Substitutions in a nanobody designed against a DUF1854 domain-containing protein

The target was a DUF1854 domain-containing protein from Bacillota.

Target sequence: MKVPYIQGDNAKIERADLTHVNVTMYDGRKFENVQPRRLFPISGLRKYITLLDSEEKEVAIIRNLDTLMEDSKNAVDQCLNQYYLVPKIIRLYEIKEISGNINMHVLTDKGERKFEIWHRYNDIKIIHGTRMLFRDTADNRYEIEDIDKLDKVSRTKLATFI

Starting nanobody, numbered sequentially along the chain: QVQLQESGGGLVQAGGSLRLSCAASGSTVSDYSVGWYRQAPGKLRELVAAIFRSGLIDYADSVKGRFTISRDNAKNTVYLQMNSLKAEDTAVYYCNAGRPGRRYDLDYWGQGTQVTVSS

Computed backbone of the complex, before any changes:
């Protein structure tokens, strides 16, 4: 099946989580838990948004975000904003519990970060078994995109804590 | 990390044709979404044609029907066939390879090739 263009009259898009959406095409096709990404930001941040599946394959392309119905546009906008804001953890130097708080020292794509997490249940989410989202005590967000792609030392430290 | 080199620009009479090439090295060009941009003096760069990793193609309205983008994976090259050229097509043409990832500000660009269309 050919990869479809999405526009305001052929699909509904709903937020699935912080950086993912669910797409229902009116022709009956569904794409669940797909990630919006910008392709040609020099042309503008609102044109040529690709939707990627869990294997990073393009499943649909939005030519112009502003042609979508308001709820669909907002779902995609929110996911794009969060994705490009949230630092991605690429190495875990330290994770330990101090006085009931979880303390982390990590390398991210935006530099080194040290932060505290207050509530394990509320502030750490594991999604689809391999993705993790973290919220620190100052409401900053951090993401591990895929636990299985971390170096072995980082994976070991994460596994002994979780 | 991909390196791009544009070629095929030059001086051409109005109504003429040129084929631009965007040769990629260091990576496979089909792993990227490739766009042809142009920039005239005093104007912003504008996207004129795009070919996505999926094989989908899109054109700016100003060139639709006159320009054709294509990809030859054996030569690791993306082409822009420009027919029925007009004076307003005069610009430096750039190819750009983007990946849908966190580092979109690290997109890969060529050096550009000048196209000049005379009356």
């Amino acid at each position: 099946m050919k990869v479809p263009y999405i526009q305001g009259d052929n699909a509904k898009i709903e937020r699935a989580d912080l950086t993912h959406v669910n797409v229902t095409m009116y022709d009956g096709r569904k794409f669940e838990n797909v990630q919006p990404r910008r392709l040609f930001p020099i042309s503008g941040l609102r044109k040529y948004i690709t939707l990627l599946d869990s294997e990073e394959k393009e499943v649909a392309i939005i030519r112009n975000l502003d042609t979508l119905m308001e709820d669909s546009k907002n779902a995609v906008d929110q996911c794009l904003n969060q994705y490009y804001l949230v630092p991605k953890i690429i190495r875990l130097y330290e994770i330990k519990e101090i006085s009931g708080n979880i303390n982390m020292h990590v390398l991210t794509d935006k530099g080194e970060r040290k932060f505290e997490i207050w509530h394990r249940y509320n502030d750490i989410k594991i999604i689809h078994g391999t993705r993790m989202l973290f919220r620190d005590t100052a409401d900053n967000r951090y993401e591990i995109e895929d636990i299985d792609k971390l170096d072995k030392v980082s994976r070991t430290k994460l596994a002994t804590f979780i | 990390q991909v390196q791009l080199q544009e070629s095929g620009g030059g001086l051409v009479q109005a109504g003429g044709s040129l084929r631009l090439s965007c040769a990629a090295s260091g990576s496979t060009v089909s792993d990227y979404s490739v766009g042809w941009y142009r920039q005239a003096p005093g104007k912003l760069r504008e996207l004129v044609a795009a070919i996505f990793r999926s094989g989908l193609i899109d054109y700016a309205d100003s060139v639709k029907g006159r320009f054709t983008i294509s990809r030859d994976n054996a030569k690791n090259t993306v082409y822009l066939q420009m027919n029925s050229l007009k004076a307003e097509d005069t610009a430096v043409y750039y190819c750009n390879a983007g990946r849908p990832g966190r580092r979109y500000d690290l997109d890969y660009w060529g050096q550009g090739t000048q196209v000049t269309v005379s009356s």

All structures and changes in binding were predicted computationally, and none was confirmed by measurement.

In trial 1, S54A+P100F was computed to be negative for binding relative to the starting design, which remained the template (the best design so far). Binder S54 in CDR2 had rested against target V3, and P100 in CDR3 against target R37, L39, T50 and L52. The variant could not be placed reliably on the target. Phenylalanine may have been too large for the proline's site, but the substitutions were not separated.

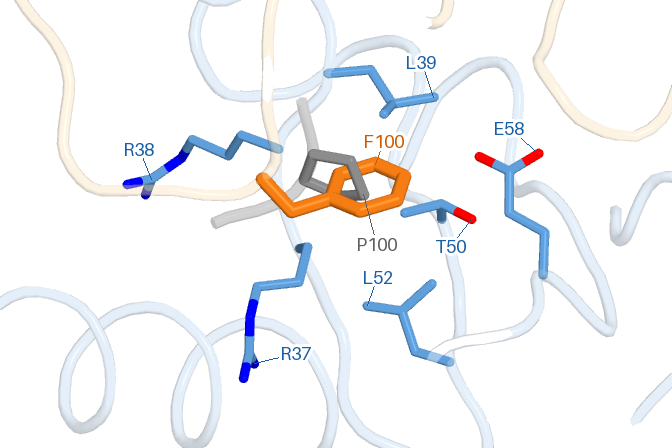
P100F laid onto the earlier pose near target R37, L39, T50 and L52, with the old side chain gray, the new one orange and target residues blue. In every panel, a dashed line is a polar contact in that particular model; the text follows the consensus of the predictions, so the two can differ.

In trial 2, predicted binding under F52Y was impaired. Binder F52 in CDR2 had contacted target L39, F40, Y48 and I61, whereas tyrosine kept only L39 and I61. The binder shifted, and its D58 lost a hydrogen bond to target Y48. Although new contacts formed elsewhere, this largely nonpolar patch appeared to accommodate the added hydroxyl poorly.

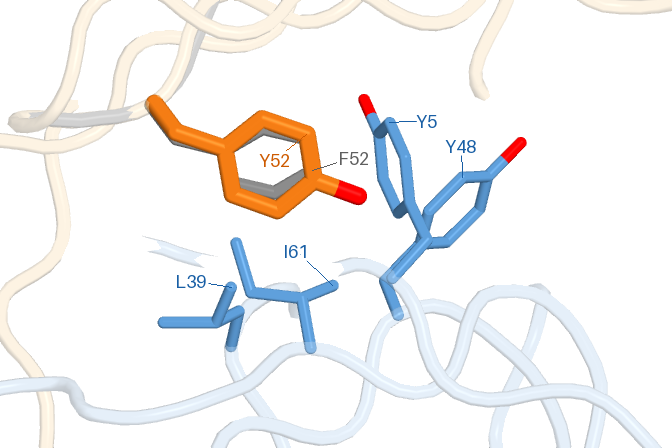
F52Y with target Y5, L39, Y48 and I61, the old binder laid onto the new pose.

Once G98R was made in trial 3, the modelled interaction was strengthened, and the variant became the template. The CDR3 glycine had only grazed target L39. Arginine hydrogen-bonded to the backbone of that residue and lay along target L39, F40 and P41, probably filling vacant space with its long side chain. Binder G101 also gained a backbone hydrogen bond, and binder D105 a salt bridge, to target R37.

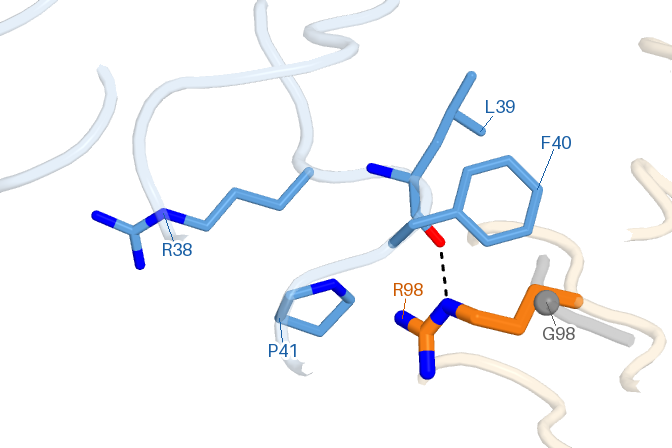
G98R with target R38, L39, F40 and P41.

When F52I+S54A was introduced in trial 4, predicted binding declined sharply. Isoleucine retained target L39, F40, Y48 and I61 but not Y5, which F52 reached in this template, while alanine still met target V3. Binder S33 lost target F40, and binder R53 its hydrogen bond to the target E56 backbone. Removal of the flat aromatic ring was a plausible cause, although S54A could have contributed.

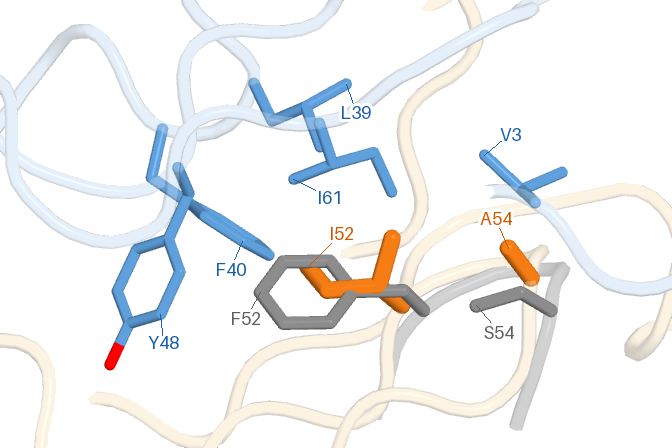
F52I+S54A with target V3, L39, F40, Y48 and I61, the old binder laid onto the new pose.

In trial 5, S54V+G101F was expected to weaken the complex. Valine kept the contact with target V3, and the CDR3 phenylalanine kept the backbone hydrogen bond to target R37 while adding contact with target E56. Binder R98, however, lost target F40. A ring beside an acidic side chain may have offered too little to offset that loss.

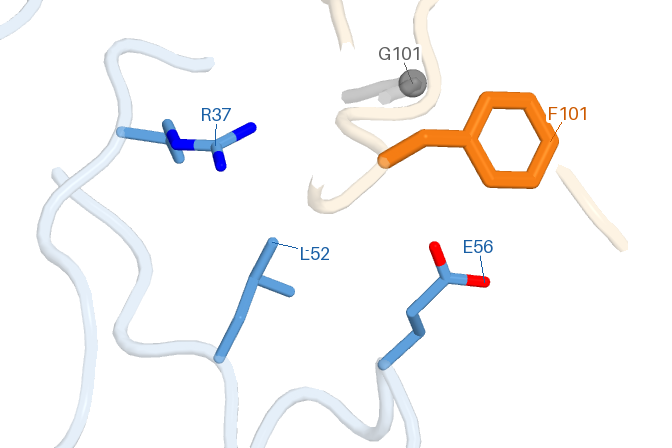
G101F with target R37, L52 and E56.

Trial 6, R53L+G101Y, gave a binder predicted to be looser than the template. In CDR2, R53 had formed a salt bridge with target E58 and a hydrogen bond to the target E56 backbone. Leucine, capable of neither, merely touched E58. Tyrosine added nothing to the existing backbone bond with target R37. Binder S54 gained hydrogen bonds to target E58, but binder S33 and R98 both lost target F40, so either substitution could have been responsible.

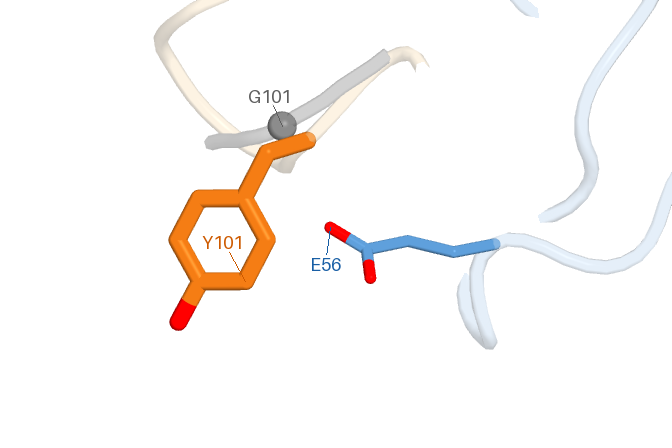
G101Y with target E56, the old binder laid onto the new pose.

In trial 7, I57L+R98Y was computed to be unfavorable for binding. The CDR2 leucine preserved the backbone hydrogen bond to target Y5. Tyrosine stayed against target L39 and P41 but lost F40 and the hydrogen bond to the L39 backbone, and binder R53 parted from target E58. The rigid ring probably could not reproduce the reach of arginine, though it was not tested alone.

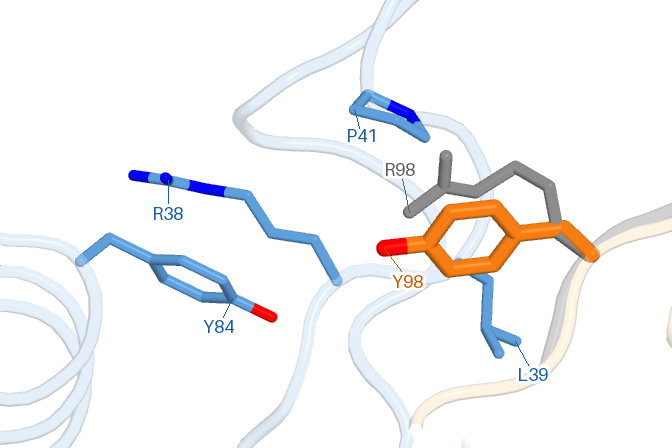
R98Y with target R38, L39, P41 and Y84, the old binder laid onto the new pose.

Under G35S, in trial 8, modelled binding was reduced. The CDR1 glycine had scarcely reached target F40. Serine made direct contact with that ring, but the binder's framework residues Y37 and L47 lost theirs. Even a small polar side chain here seemed to displace more useful hydrophobic packing.

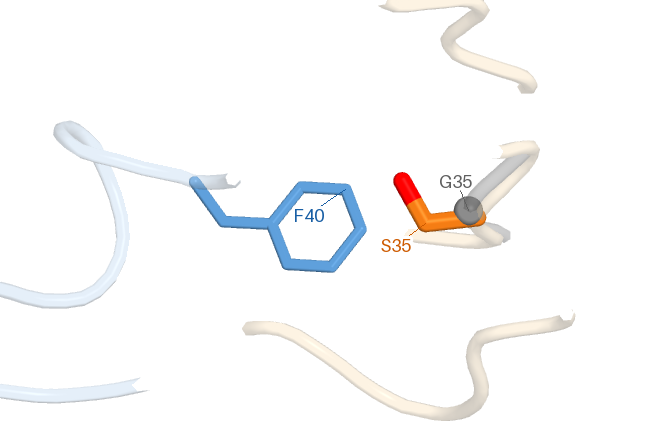
G35S with target F40.

Once R102K+R103W was made in trial 9, the predicted interaction was stronger, and both substitutions entered the template. The CDR3 arginines R102 and R103 had touched target K149 and I90, respectively. K102 instead made a backbone hydrogen bond to target E56. W103 settled against target D123, K125, L133, F134, R135 and R141, with backbone hydrogen bonds to target Y83 and R141. Binder Y104 and D105 gained hydrogen bonds to target Y83 and Y84, respectively. A broad indole suits nonpolar groups and the long stems of basic side chains, and may have anchored the loop, but this trial established only the effect of the pair.

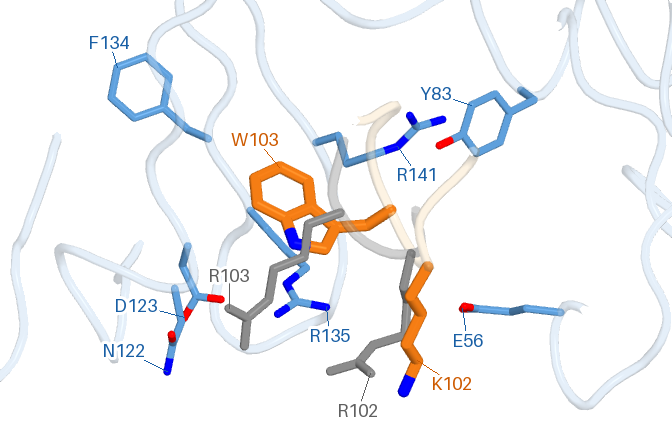
R102K+R103W with target E56, Y83, D123, F134, R135 and R141, the old binder laid onto the new pose.

When S54G+K102P was introduced in trial 10, predicted binding held steady, and the template was kept. Glycine only brushed target V3, and proline gave up the backbone hydrogen bond to target E56, while binder D58 gained packing against target R63. Neither the serine nor the lysine appeared essential.

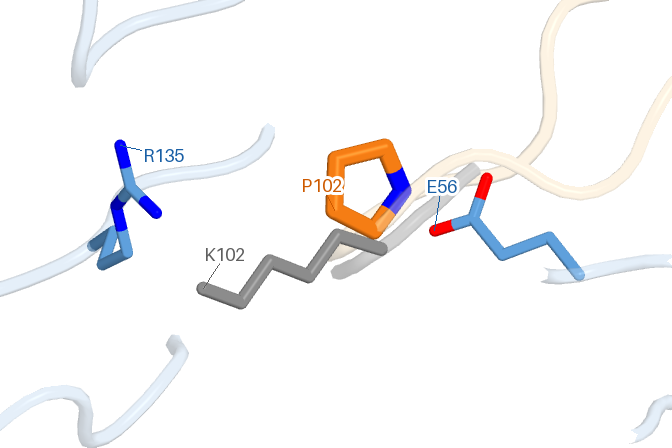
K102P with target E56 and R135.

In trial 11, Y104I was expected to weaken the complex. The CDR3 tyrosine had lain against target K125 and L133, with a backbone hydrogen bond to target Y83. Isoleucine touched only target I127, and binder W103 lost its backbone bond to target R141. This suggested that the tyrosine also helped to position its neighbor.

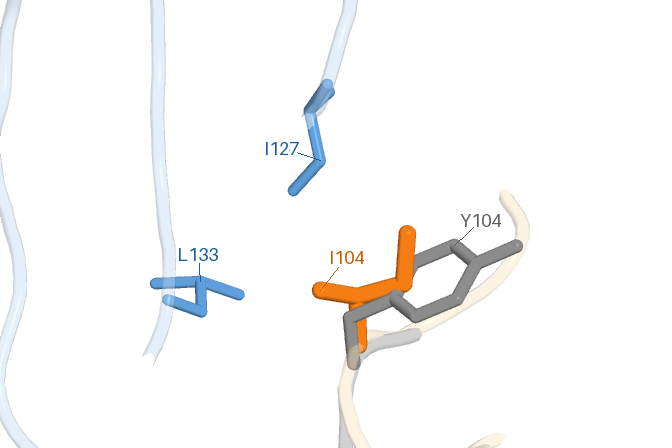
Y104I with target I127 and L133, the old binder laid onto the new pose.

Trial 12, W103V, yielded a binder modelled as looser than the template. Valine lost all of the tryptophan's contacts and met target I90 instead. The hydrogen bonds from binder Y104 and D105 to target Y83 and Y84 also disappeared. Because K102 was still present, this trial isolated the value of the tryptophan and suggested that a small hydrophobic residue could not hold the loop in place.

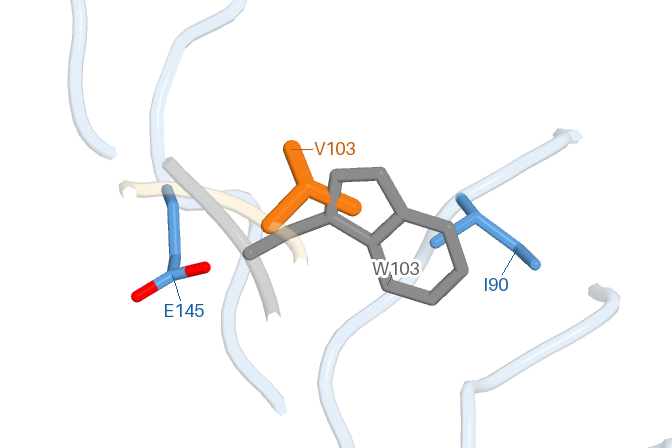
W103V with target I90 and E145, the old binder laid onto the new pose.

In trial 13, F52N was computed to be strongly negative for binding. Where phenylalanine had engaged target Y5, L39, F40, Y48 and I61, asparagine made only glancing contact with target L39, E58 and I61. Binder S33 and Y37 lost target F40, and binder L47 lost target Y48. The small polar amide probably left the hydrophobic patch underfilled and loosened the surrounding packing.

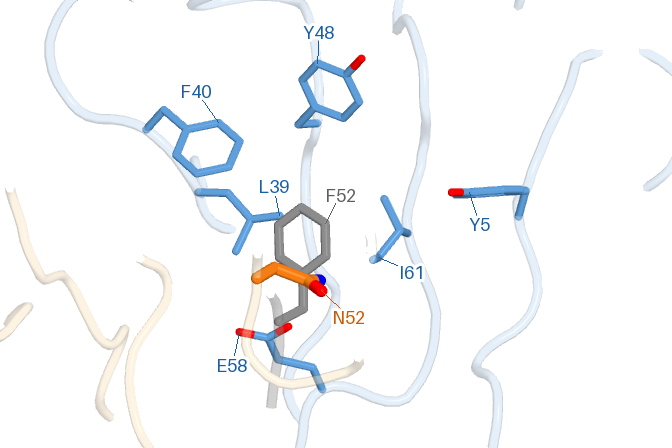
F52N with target Y5, L39, F40, Y48, E58 and I61.

In trial 14, predicted binding under S33I was severely impaired. The CDR1 serine had sat against target F40, whereas isoleucine contacted target L39 and E58. Binder F52 lost target Y5, F40 and Y48, suggesting that the bulkier, branched residue crowded it out of position.

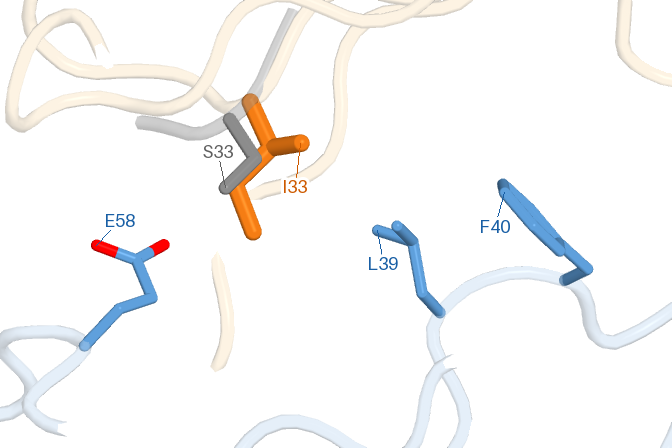
S33I with target L39, F40 and E58.

Once G101T was made in trial 15, the computed interaction was strengthened, and the substitution was carried forward. Threonine kept the backbone hydrogen bond to target R37, and binder K102 gained one to the same residue. Binder R53 lost its salt bridge with target E58, and binder D105 its hydrogen bond to target Y84, so the contacts did not clearly explain the gain. Threonine may have steadied the loop without the bulk of the aromatic residues tried there earlier.

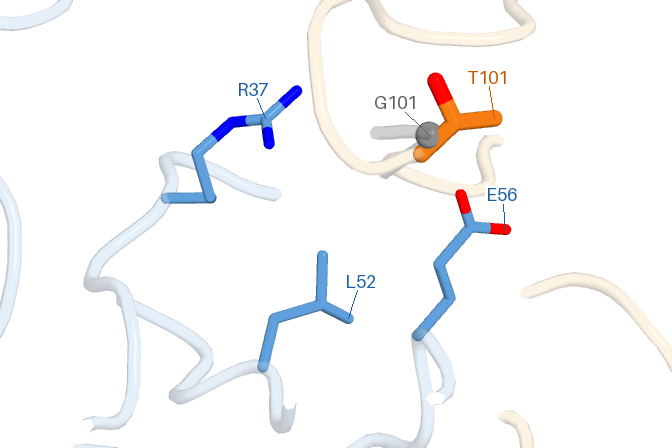
G101T with target R37, L52 and E56.

When S33T+D107V was introduced in trial 16, predicted binding declined. Threonine kept target F40 and added L39, but the CDR3 valine lost the packing and backbone hydrogen bond that aspartate had made with target H128. Binder R98 also lost target F40 and a hydrogen bond to the target R38 backbone. Crowding at binder position 33, release of target H128, or both may have been responsible.

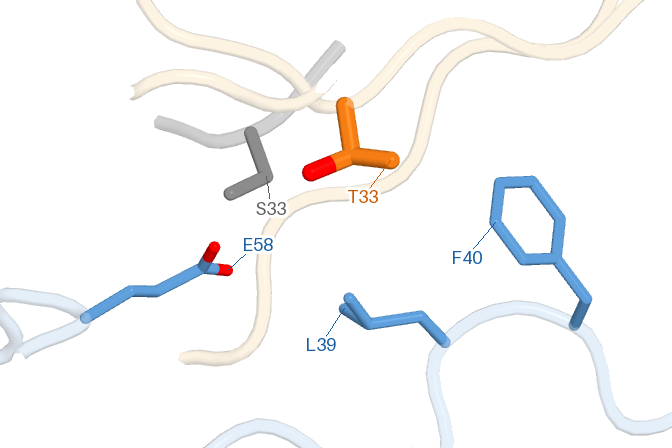
S33T with target L39, F40 and E58.

In trial 17, R53K+L56R was expected to leave the complex about as stable as before, and it was not adopted. Lysine lost the hydrogen bond to the target E56 backbone. Also in CDR2, L56 had contacted target V3 and Y5, whereas arginine lay against target K2 and Y5 and hydrogen-bonded to the V3 backbone. Binder R98 lost its bond to target R38. The gains and losses may have cancelled.

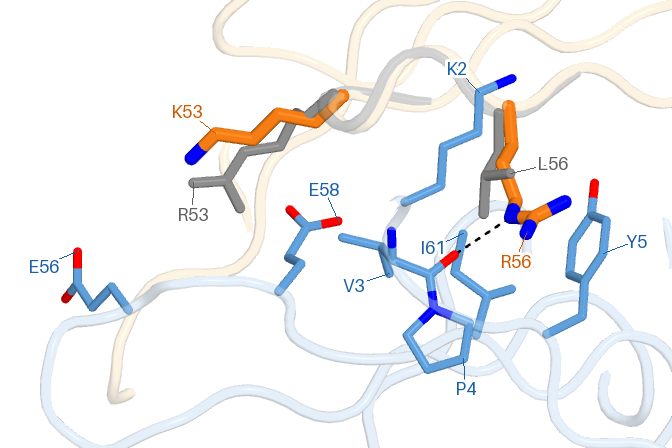
R53K+L56R with target K2, V3, Y5, E56 and E58.

The best design was that of trial 15, which carried G98R+G101T+R102K+R103W. It was predicted to bind far better than the starting nanobody, and its interface was modelled with confidence.

Final sequence: QVQLQESGGGLVQAGGSLRLSCAASGSTVSDYSVGWYRQAPGKLRELVAAIFRSGLIDYADSVKGRFTISRDNAKNTVYLQMNSLKAEDTAVYYCNARRPTKWYDLDYWGQGTQVTVSS

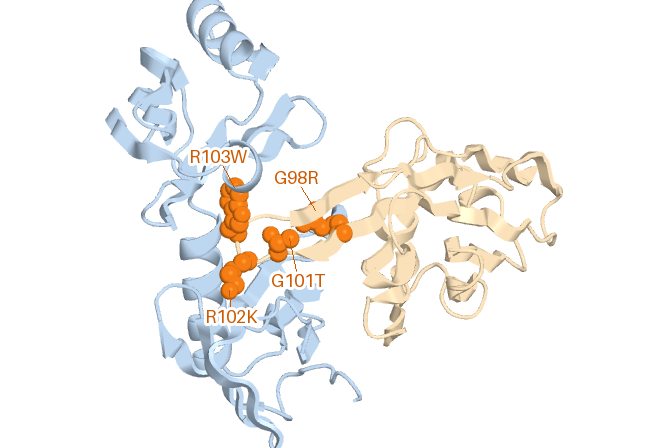
The final complex, with the target pale blue, the binder pale orange and the side chains that differ from the start as orange spheres.

Overall, the predictions favored a binder that covered the hydrophobic patch around target L39, F40, Y48 and I61 with phenylalanine at position 52, while keeping the small S33 and G35 and the framework residues Y37 and L47 around target F40. In CDR3, they favored arginine at 98 to reach the target L39 backbone, threonine at 101 beside target R37, and the aromatic pair W103 and Y104 on the surface around target K125 and L133. Binder positions 53, 54, 56 and 102 tolerated certain paired substitutions without gain. The predictions disfavored tyrosine or asparagine at binder position 52, added bulk at 33 or 35, and smaller aliphatic residues at 103 or 104. On the weaker evidence of paired substitutions, they also argued against F52I, D107V and aromatic residues at 98, 100 or 101.